# Substitution by substitution: a minibinder against a YjbQ family protein

The starting design was a 67-residue minibinder whose two helices lay across strands and neighbouring loops of a YjbQ family protein from Lachnoclostridium.

Target: MFVQKTVIYQEGNGFDITGEIVRAVKESGIKEGLCCVTALSEHTGIVCVPEKRQEILADIWEDLERILPPRTNYKDSSDPARCAGRSKAALTESSKDFIIHEGEVRTWGNVYLLHFSQEEEGRYAITCCG

Starting binder: QSYYMSDEEFDREYQRRSNRLIEKNRGIYSESTLRRLVKQLYKVMKPIRDYQREEERERERERERER

The two are predicted to dock like this:
């Protein structure tokens, strides 16, 4: 099964997709298998926060901003914000693989999309296979 | 162009994700279960790559039209 979802850029913390993942697994009817989350755009990253501590996600976001600001000396001479966003997405992972066991998905906490572009829509897929 | 993997990149990514899946779950699930899950990972990765290739072809055609 292949499911594609669109994500709009969100200031500050990322976009929590844990509920969408749980729903997709339930709708799949798969009892034993995999649920894979894949970023489909180059400015989107996927992170897991193993504890329900939203301050951890905020810290990750702020650290990425400190390390990768929209500086003017990127080798790609286009928009500095796009260049920085692309690099932030490259430092986060573009995929996460979760096991479906006894009809339930184990996500190891909350799963967030971090979308680093204001001009392009973020897209991701939740794919369940059993 | 950056949305999809070459054949070599695909194989490396499949191996990397397969190894991670096995490593994180060894001792929790049987070896036969983990082998089945690795096959399921391939079944997921292939169609997603095919979808991303088609998306990139469409973007290339749009860029050619805008010239």
């Amino acid at each position: 099964m292949f499911v594609q979802k669109t994500v709009i850029y969100q200031e500050g913390n990322g976009f929590d997709i844990t509920g969408e993942i749980v729903r997709a697994v339930k709708e799949s009817g798969i009892k034993e298998g995999l649920c894979c989350v894949t970023a489909l755009s180059e400015h989107t990253g996927i992170v897991c926060v193993p504890e329900k501590r939203q301050e951890i996600l905020a810290d990750i976001w702020e650290d990425l901003e400190r390390i990768l600001p929209p500086r003017t000396n990127y080798k790609d001479s286009s928009d500095p914000a796009r260049c920085a966003g692309r690099s932030k997405a490259a430092l986060t992972e573009s995929s996460k693989d979760f096991i479906i066991h006894e009809g339930e998905v184990r996500t190891w906490g909350n799963v967030y999309l971090l979308h680093f572009s204001q001009e392009e829509e973020g897209r991701y897929a939740i794919t369940c296979c059993g | 162009q950056s949305y999809y993997m070459s054949d070599e990149e695909f194989d490396r990514e499949y191996q990397r994700r397969s190894n991670r899946l096995i490593e994180k779950n060894r001792g929790i699930y049987s070896e036969s279960t983990l082998r089945r899950l690795v096959k399921q990972l391939y079944k997921v990765m292939k169609p997603i790559r095919d979808y991303q290739r088609e998306e990139e072809r469409e973007r290339e055609r749009e860029r050619e039209r805008e010239r």

All structures and binding effects here are computed estimates, presumably sensible but never measured.

On the binder's first helix, R17 and R20 formed salt bridges with target D97 and E93, respectively. Binder L21, L37 and L41 gathered around target L34 and I99. The second helix then ran past target C36, T127 and F2, reaching a salt bridge between binder E55 and target R123. This design was the initial baseline, meaning the best design so far, from which each variant was made.

## Trial 1: L41N + E55M

Given L41N + E55M, predicted binding dropped sharply. Binder L41 had rested on target L34, and E55 had paired with target R123. The variant had no reliable placement, possibly because it gave up both a hydrophobic contact and a charge pair.

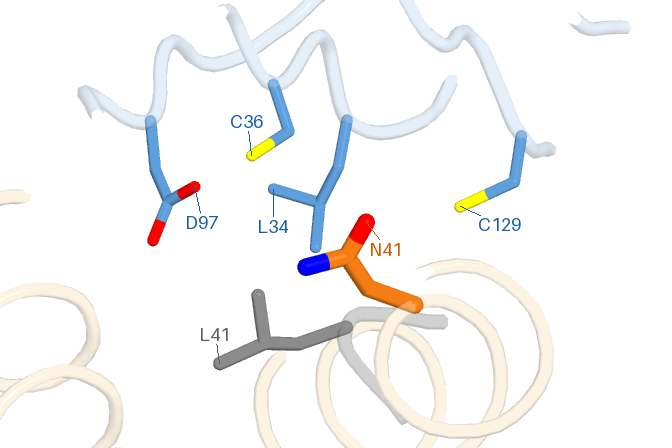
L41N near target L34, C36, D97 and C129, with the old side chain gray, the new one orange and target residues blue. Here and below, any dashes link polar atoms that lie close in one sampled model; the text goes by what most predictions agree on, which may be fewer bonds.

## Trial 2: E13M + Y29F

Think of E13M + Y29F as a large downgrade to modelled binding. Binder E13 had only grazed target S95, while Y29 lay against target I99 and H101. The tyrosine hydroxyl or the glutamate's charge may have mattered, but no dependable complex emerged to distinguish them.

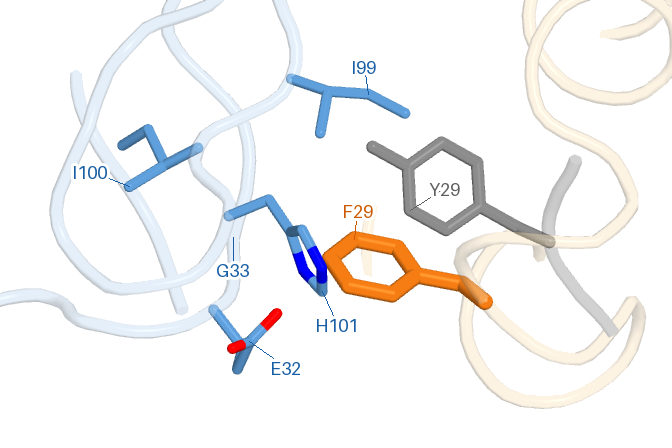
Y29F beside target I99 and H101.

## Trial 3: Y3Q + Q40N + I48R

Y3Q + Q40N + I48R appeared detrimental to predicted binding. Binder Y3 had contacted target S41 and E42, Q40 target L34, C129 and G130, and I48 target F2 and T38. Placement became uncertain. A charge in that last, partly nonpolar site was one plausible cause among three.

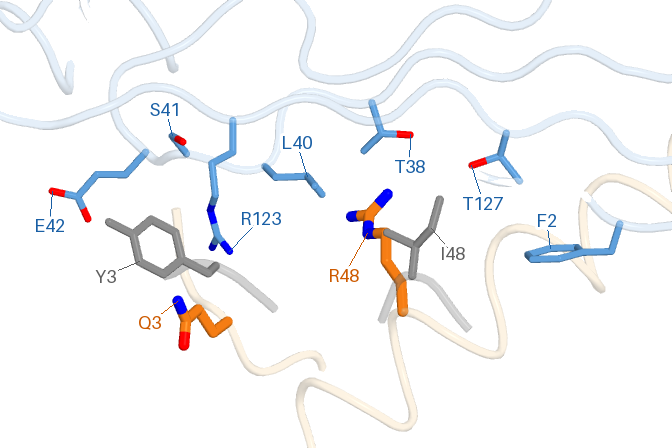
Y3Q and I48R with target F2, T38, S41 and E42.

## Trial 4: I48L + Y51F

The I48L + Y51F variant showed essentially unchanged computed binding and was not kept. Binder L48 retained target T38 but lost F2. Binder F51 lost the tyrosine's hydrogen bond to target Q4 and most of its packing, merely brushing target L40. Those contacts therefore seemed dispensable.

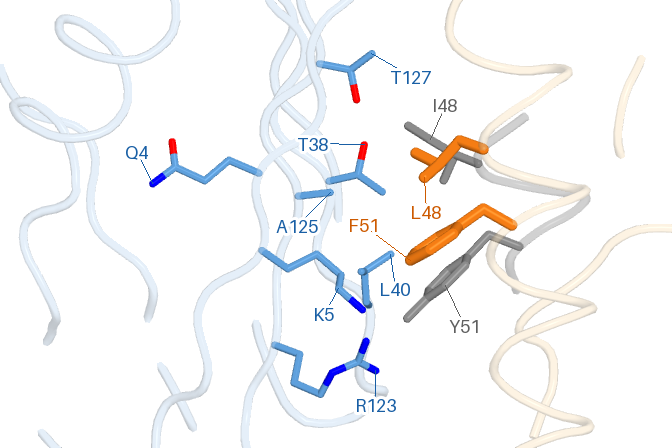
I48L and Y51F near target Q4, T38 and L40.

## Trial 5: L21K + R36S

With L21K + R36S introduced, the predicted verdict was severe impairment. Binder L21 had bridged target L34 and I99, whereas R36 hardly reached target E32. Burying lysine between hydrophobic side chains probably explained the lack of a settled complex, although it was not tested alone.

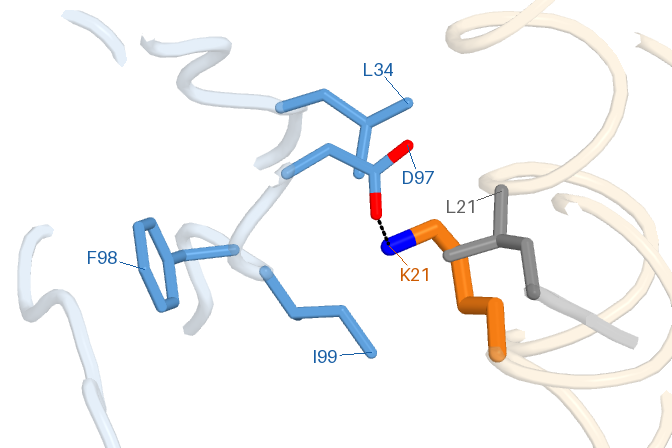
L21K facing target L34 and I99.

## Trial 6: E13G + L41A

Expected binding fell steeply with E13G + L41A, and no trustworthy arrangement remained. Alanine was probably too short to replace binder L41 against target L34. Binder E13 had little contact with target S95, but glycine there could also have loosened the first helix.

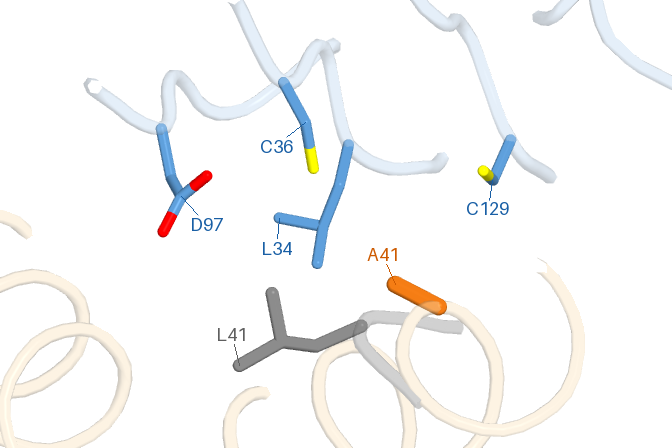
L41A near target L34 and C36.

## Trial 7: Y3A + L41D + I48F

Y3A + L41D + I48F amounted to a major predicted downgrade, with no clear docking position. Aspartate would suit target L34 poorly compared with binder L41. However, the binder also lost its ring near target S41 and E42 and gained bulk near target F2 and T38, so blame could not be assigned.

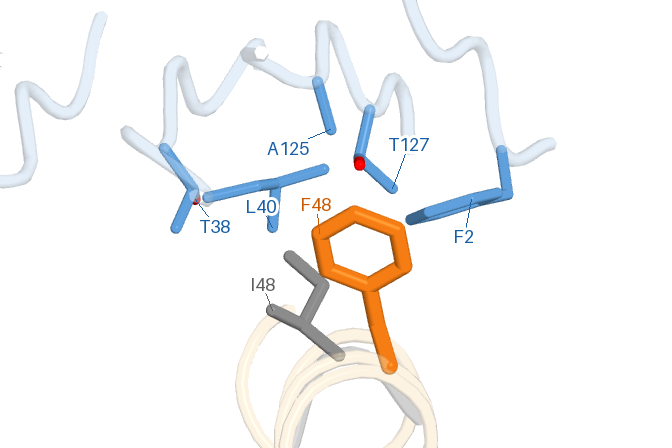
I48F laid onto the earlier design's pose, near target F2 and T38.

## Trial 8: Q40R + L41Y + R59Q

Q40R + L41Y + R59Q looked strongly detrimental to modelled binding, and the fit was unresolved. Removing binder R59 might have eased repulsion from target R123. Any such benefit was apparently outweighed, perhaps by two larger side chains crowding target L34 and C129.

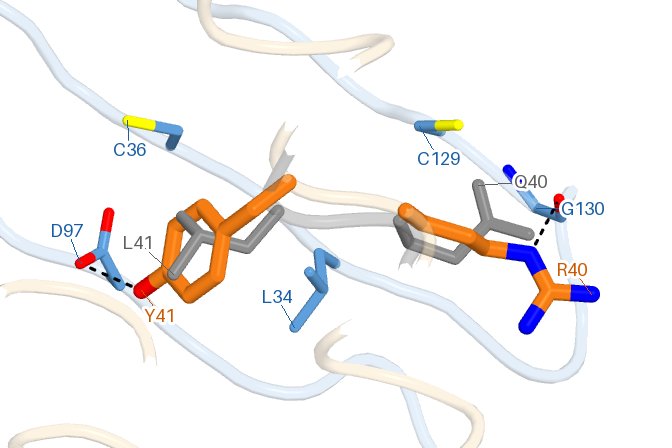
Q40R and L41Y beside target L34, C129 and G130.

## Trial 9: L21F + L37F + Q40N

The L21F + L37F + Q40N variant showed reduced predicted binding and lacked a convincing placement. Both binder leucines had touched target I99, so the rings may have preserved hydrophobicity while spoiling shape. Shortening binder Q40 could also have cost contact with target C129 and G130.

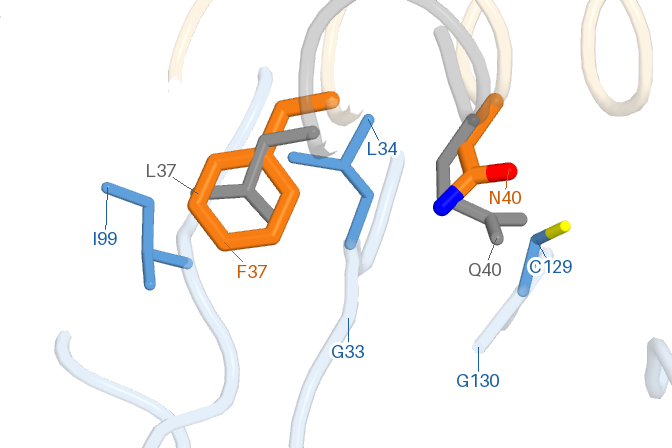
L37F and Q40N with target G33, I99, C129 and G130.

## Trial 10: V44W

For V44W, the computed verdict was heavy impairment. Binder V44 had sat against target C36 and T127, and with tryptophan the binder found no secure position. The likely reason was too little room between helix and strands for an indole ring.

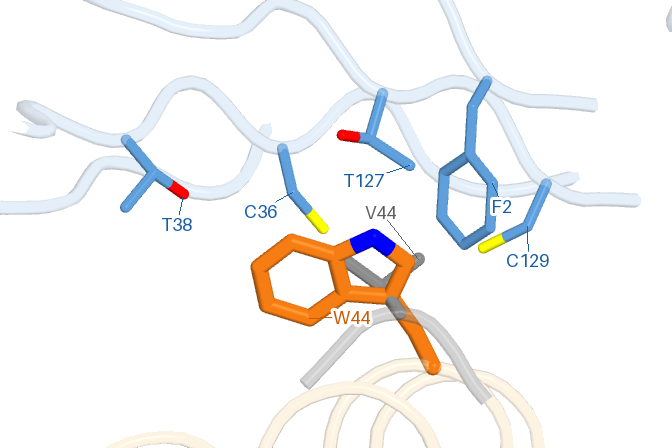
V44W near target C36, T127 and C129.

## Trial 11: R17S + V44I + Q52Y

Given R17S + V44I + Q52Y, predicted binding plunged, leaving no credible complex. Serine could not reproduce binder R17's salt bridge to target D97 and might have missed its hydrogen bond to target S95. Isoleucine added bulk by target C36, as did tyrosine by target L40. Any of these could have contributed.

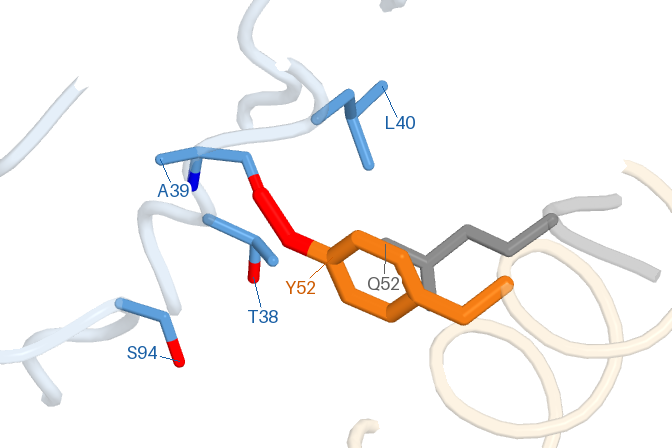
Q52Y near target T38, L40 and S94.

## Trial 12: V44A

Think of V44A as an upgrade to predicted binding; it became the baseline. Binder A44 kept target C36 and T127 and added C129. Elsewhere, binder R17 gained packing against target S95 and R20 gained hydrogen bonds to it, while binder Y3 lost target E42. Set beside the tryptophan result, this suggested that a smaller side chain let both helices seat better.

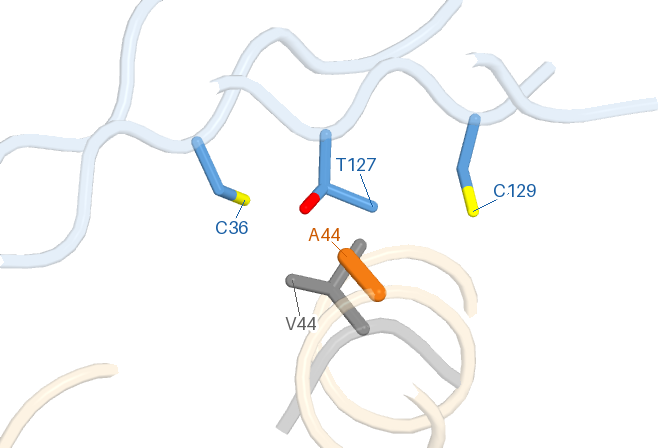
V44A facing target C36, T127 and C129.

## Trial 13: Q40L + I48V

Q40L + I48V appeared beneficial to modelled binding, and both were carried forward. Binder L40 packed against target G33, C129 and G130, giving up glutamine's contact with target L34 and its hydrogen bond to the G130 backbone. Binder I48 made only glancing contacts in the V44A baseline, whereas V48 engaged target F2 and T38. Better nonpolar fit at either site could explain the gain.

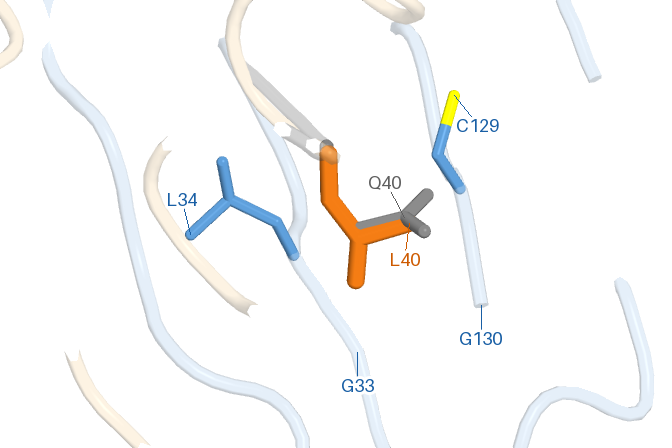
Q40L beside target G33, L34, C129 and G130.

## Trial 14: K24R + P47V

The K24R + P47V variant showed about the same expected binding, so the baseline stood. Binder R24 lost the lysine's contact with target W108, while V47 touched target F2 just as proline had. Neither site looked decisive, though opposing effects could have cancelled.

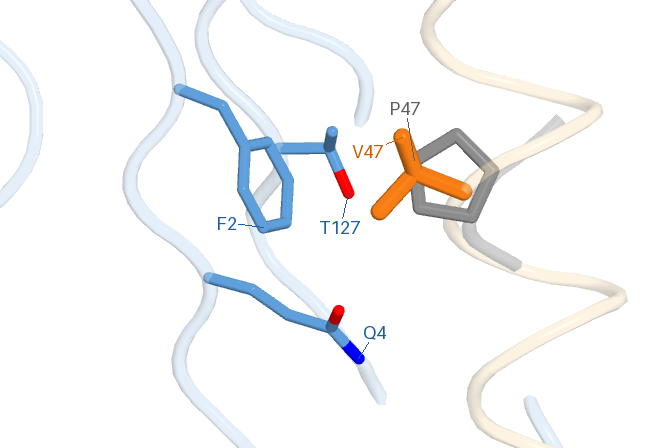
P47V near target F2, Q4 and T127.

## Trial 15: E13Q + L37Y

With E13Q + L37Y, the predicted verdict was no real change, and neither was kept. Binder Y37 maintained packing against target G33 and I99 and added a hydrogen bond to target E32. Binder Q13 lost only faint contacts with target S94 and S95. The extra bond brought no evident net benefit, perhaps because water competes for such partners.

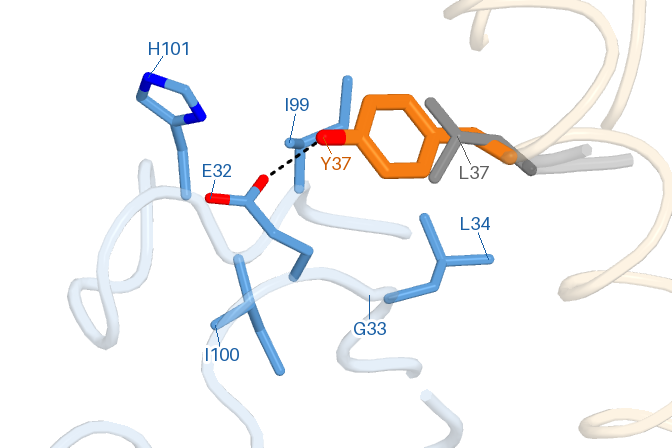
L37Y with target E32, G33 and I99.

## Trial 16: P47A + Y51F + R53K

Computed binding rose with P47A + Y51F + R53K, which became the baseline. Binder A47 only skimmed target F2, F51 had lighter contact than tyrosine with target Q4 and L40, and position 53 had no stable partner before or after. The contacts did not explain the gain. Replacing proline with alanine may have steadied the second helix, but that substitution was not isolated.

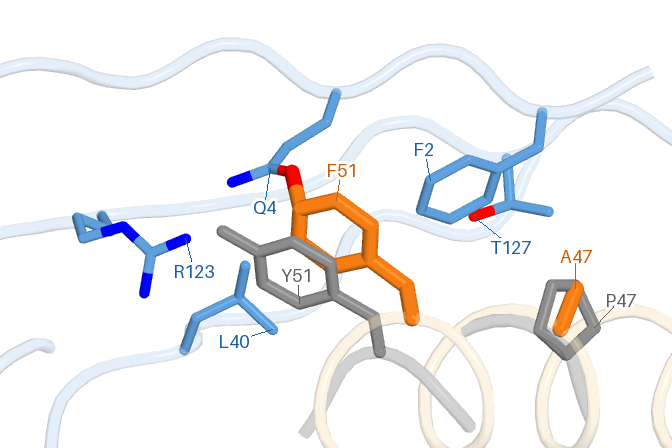
Y51F and P47A near target F2, Q4 and L40.

## Trial 17: E9Q + K24R + R35E

E9Q + K24R + R35E was roughly neutral for predicted binding and was not adopted. None of these binder positions had a persistent target contact in the baseline. Afterwards, binder R24 grazed target E93, and binder R20 sat near the like-charged target K96, with little apparent net effect.

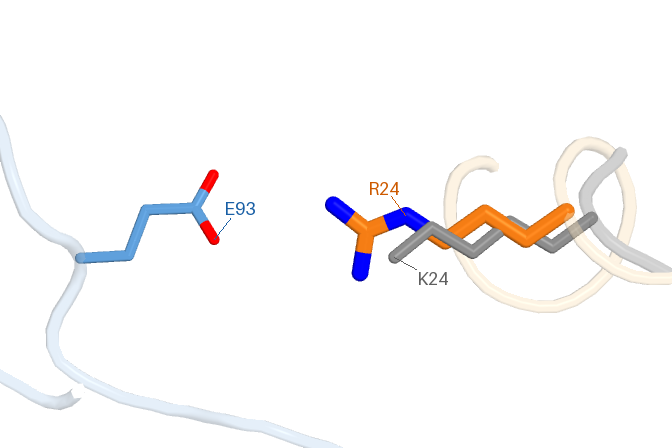
K24R near target E93.

## Trial 18: I28K

I28K appeared highly detrimental to modelled binding. Binder I28, in the loop between the helices, had no consistent target partner, so contacts did not explain the loss of a reliable complex. Isoleucine may have supported the binder's own fold.

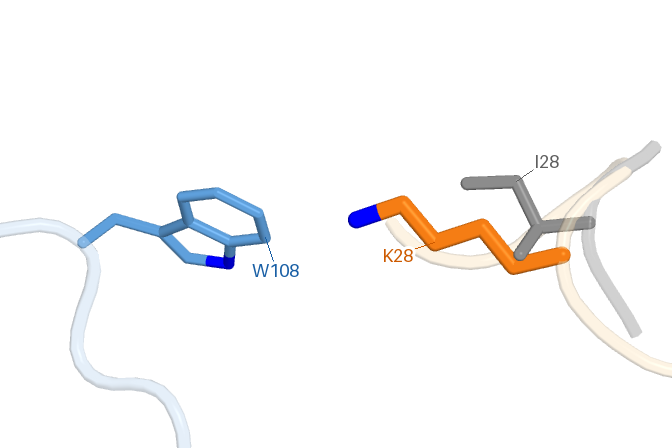
I28K laid onto the earlier design's pose, near target W108.

## Trial 19: L21Y

The L21Y variant showed greatly reduced predicted binding. Binder Y21 still touched target L34 but lost I99. Like the earlier variants containing lysine or phenylalanine here, it suggested a site suited to leucine's shape as well as its hydrophobicity.

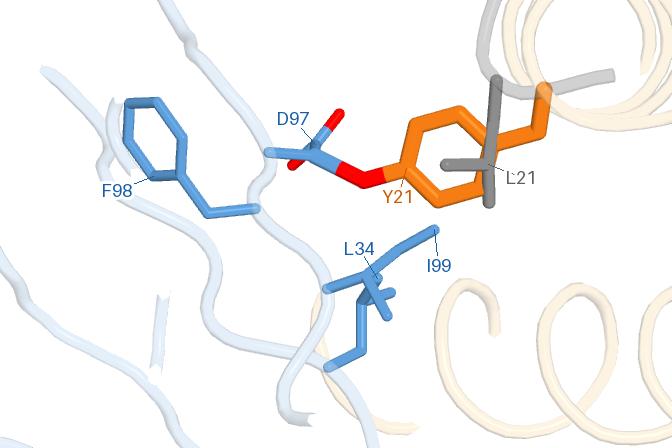
L21Y beside target L34 and I99.

## The final design and what the target wants

The best design came from trial 16 and carried Q40L + V44A + P47A + I48V + Y51F + R53K. Its predicted binding was far better than the starting design's, and its interface was modelled with confidence.

Final binder: QSYYMSDEEFDREYQRRSNRLIEKNRGIYSESTLRRLVKLLYKAMKAVRDFQKEEERERERERERER

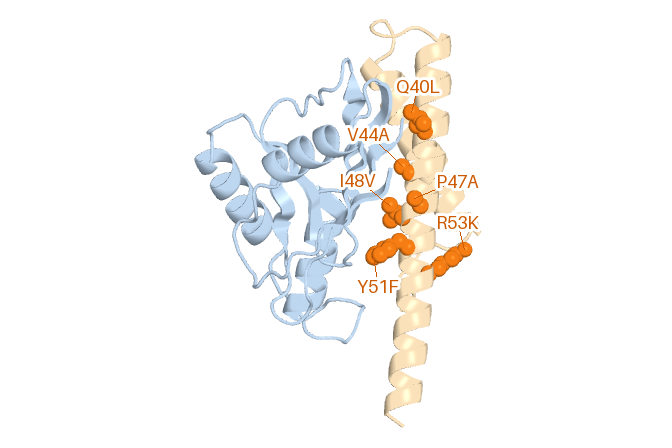
The final complex, with the target pale blue, the binder pale orange and side chains differing from the start as orange spheres.

The predictions favored a compact hydrophobic centre: binder L21 across target L34 and I99, binder L41 on target L34, and a small alanine at binder 44 against target C36 and T127. Binder position 37 accepted leucine or tyrosine over target G33 and I99. Binder L40, A47 and V48 belonged to favorable combinations, without individual proof.

Around that centre, the preferred design kept complementary charges, with binder R17 and R20 facing target D97 and E93, and binder E55 facing target R123. Hydrogen bonding to target Q4 seemed optional.

The predictions argued against bulk at binder 44, rings or charge at 21, and lysine at loop position 28. Every variant replacing binder L41 also fared much worse, though always alongside other substitutions.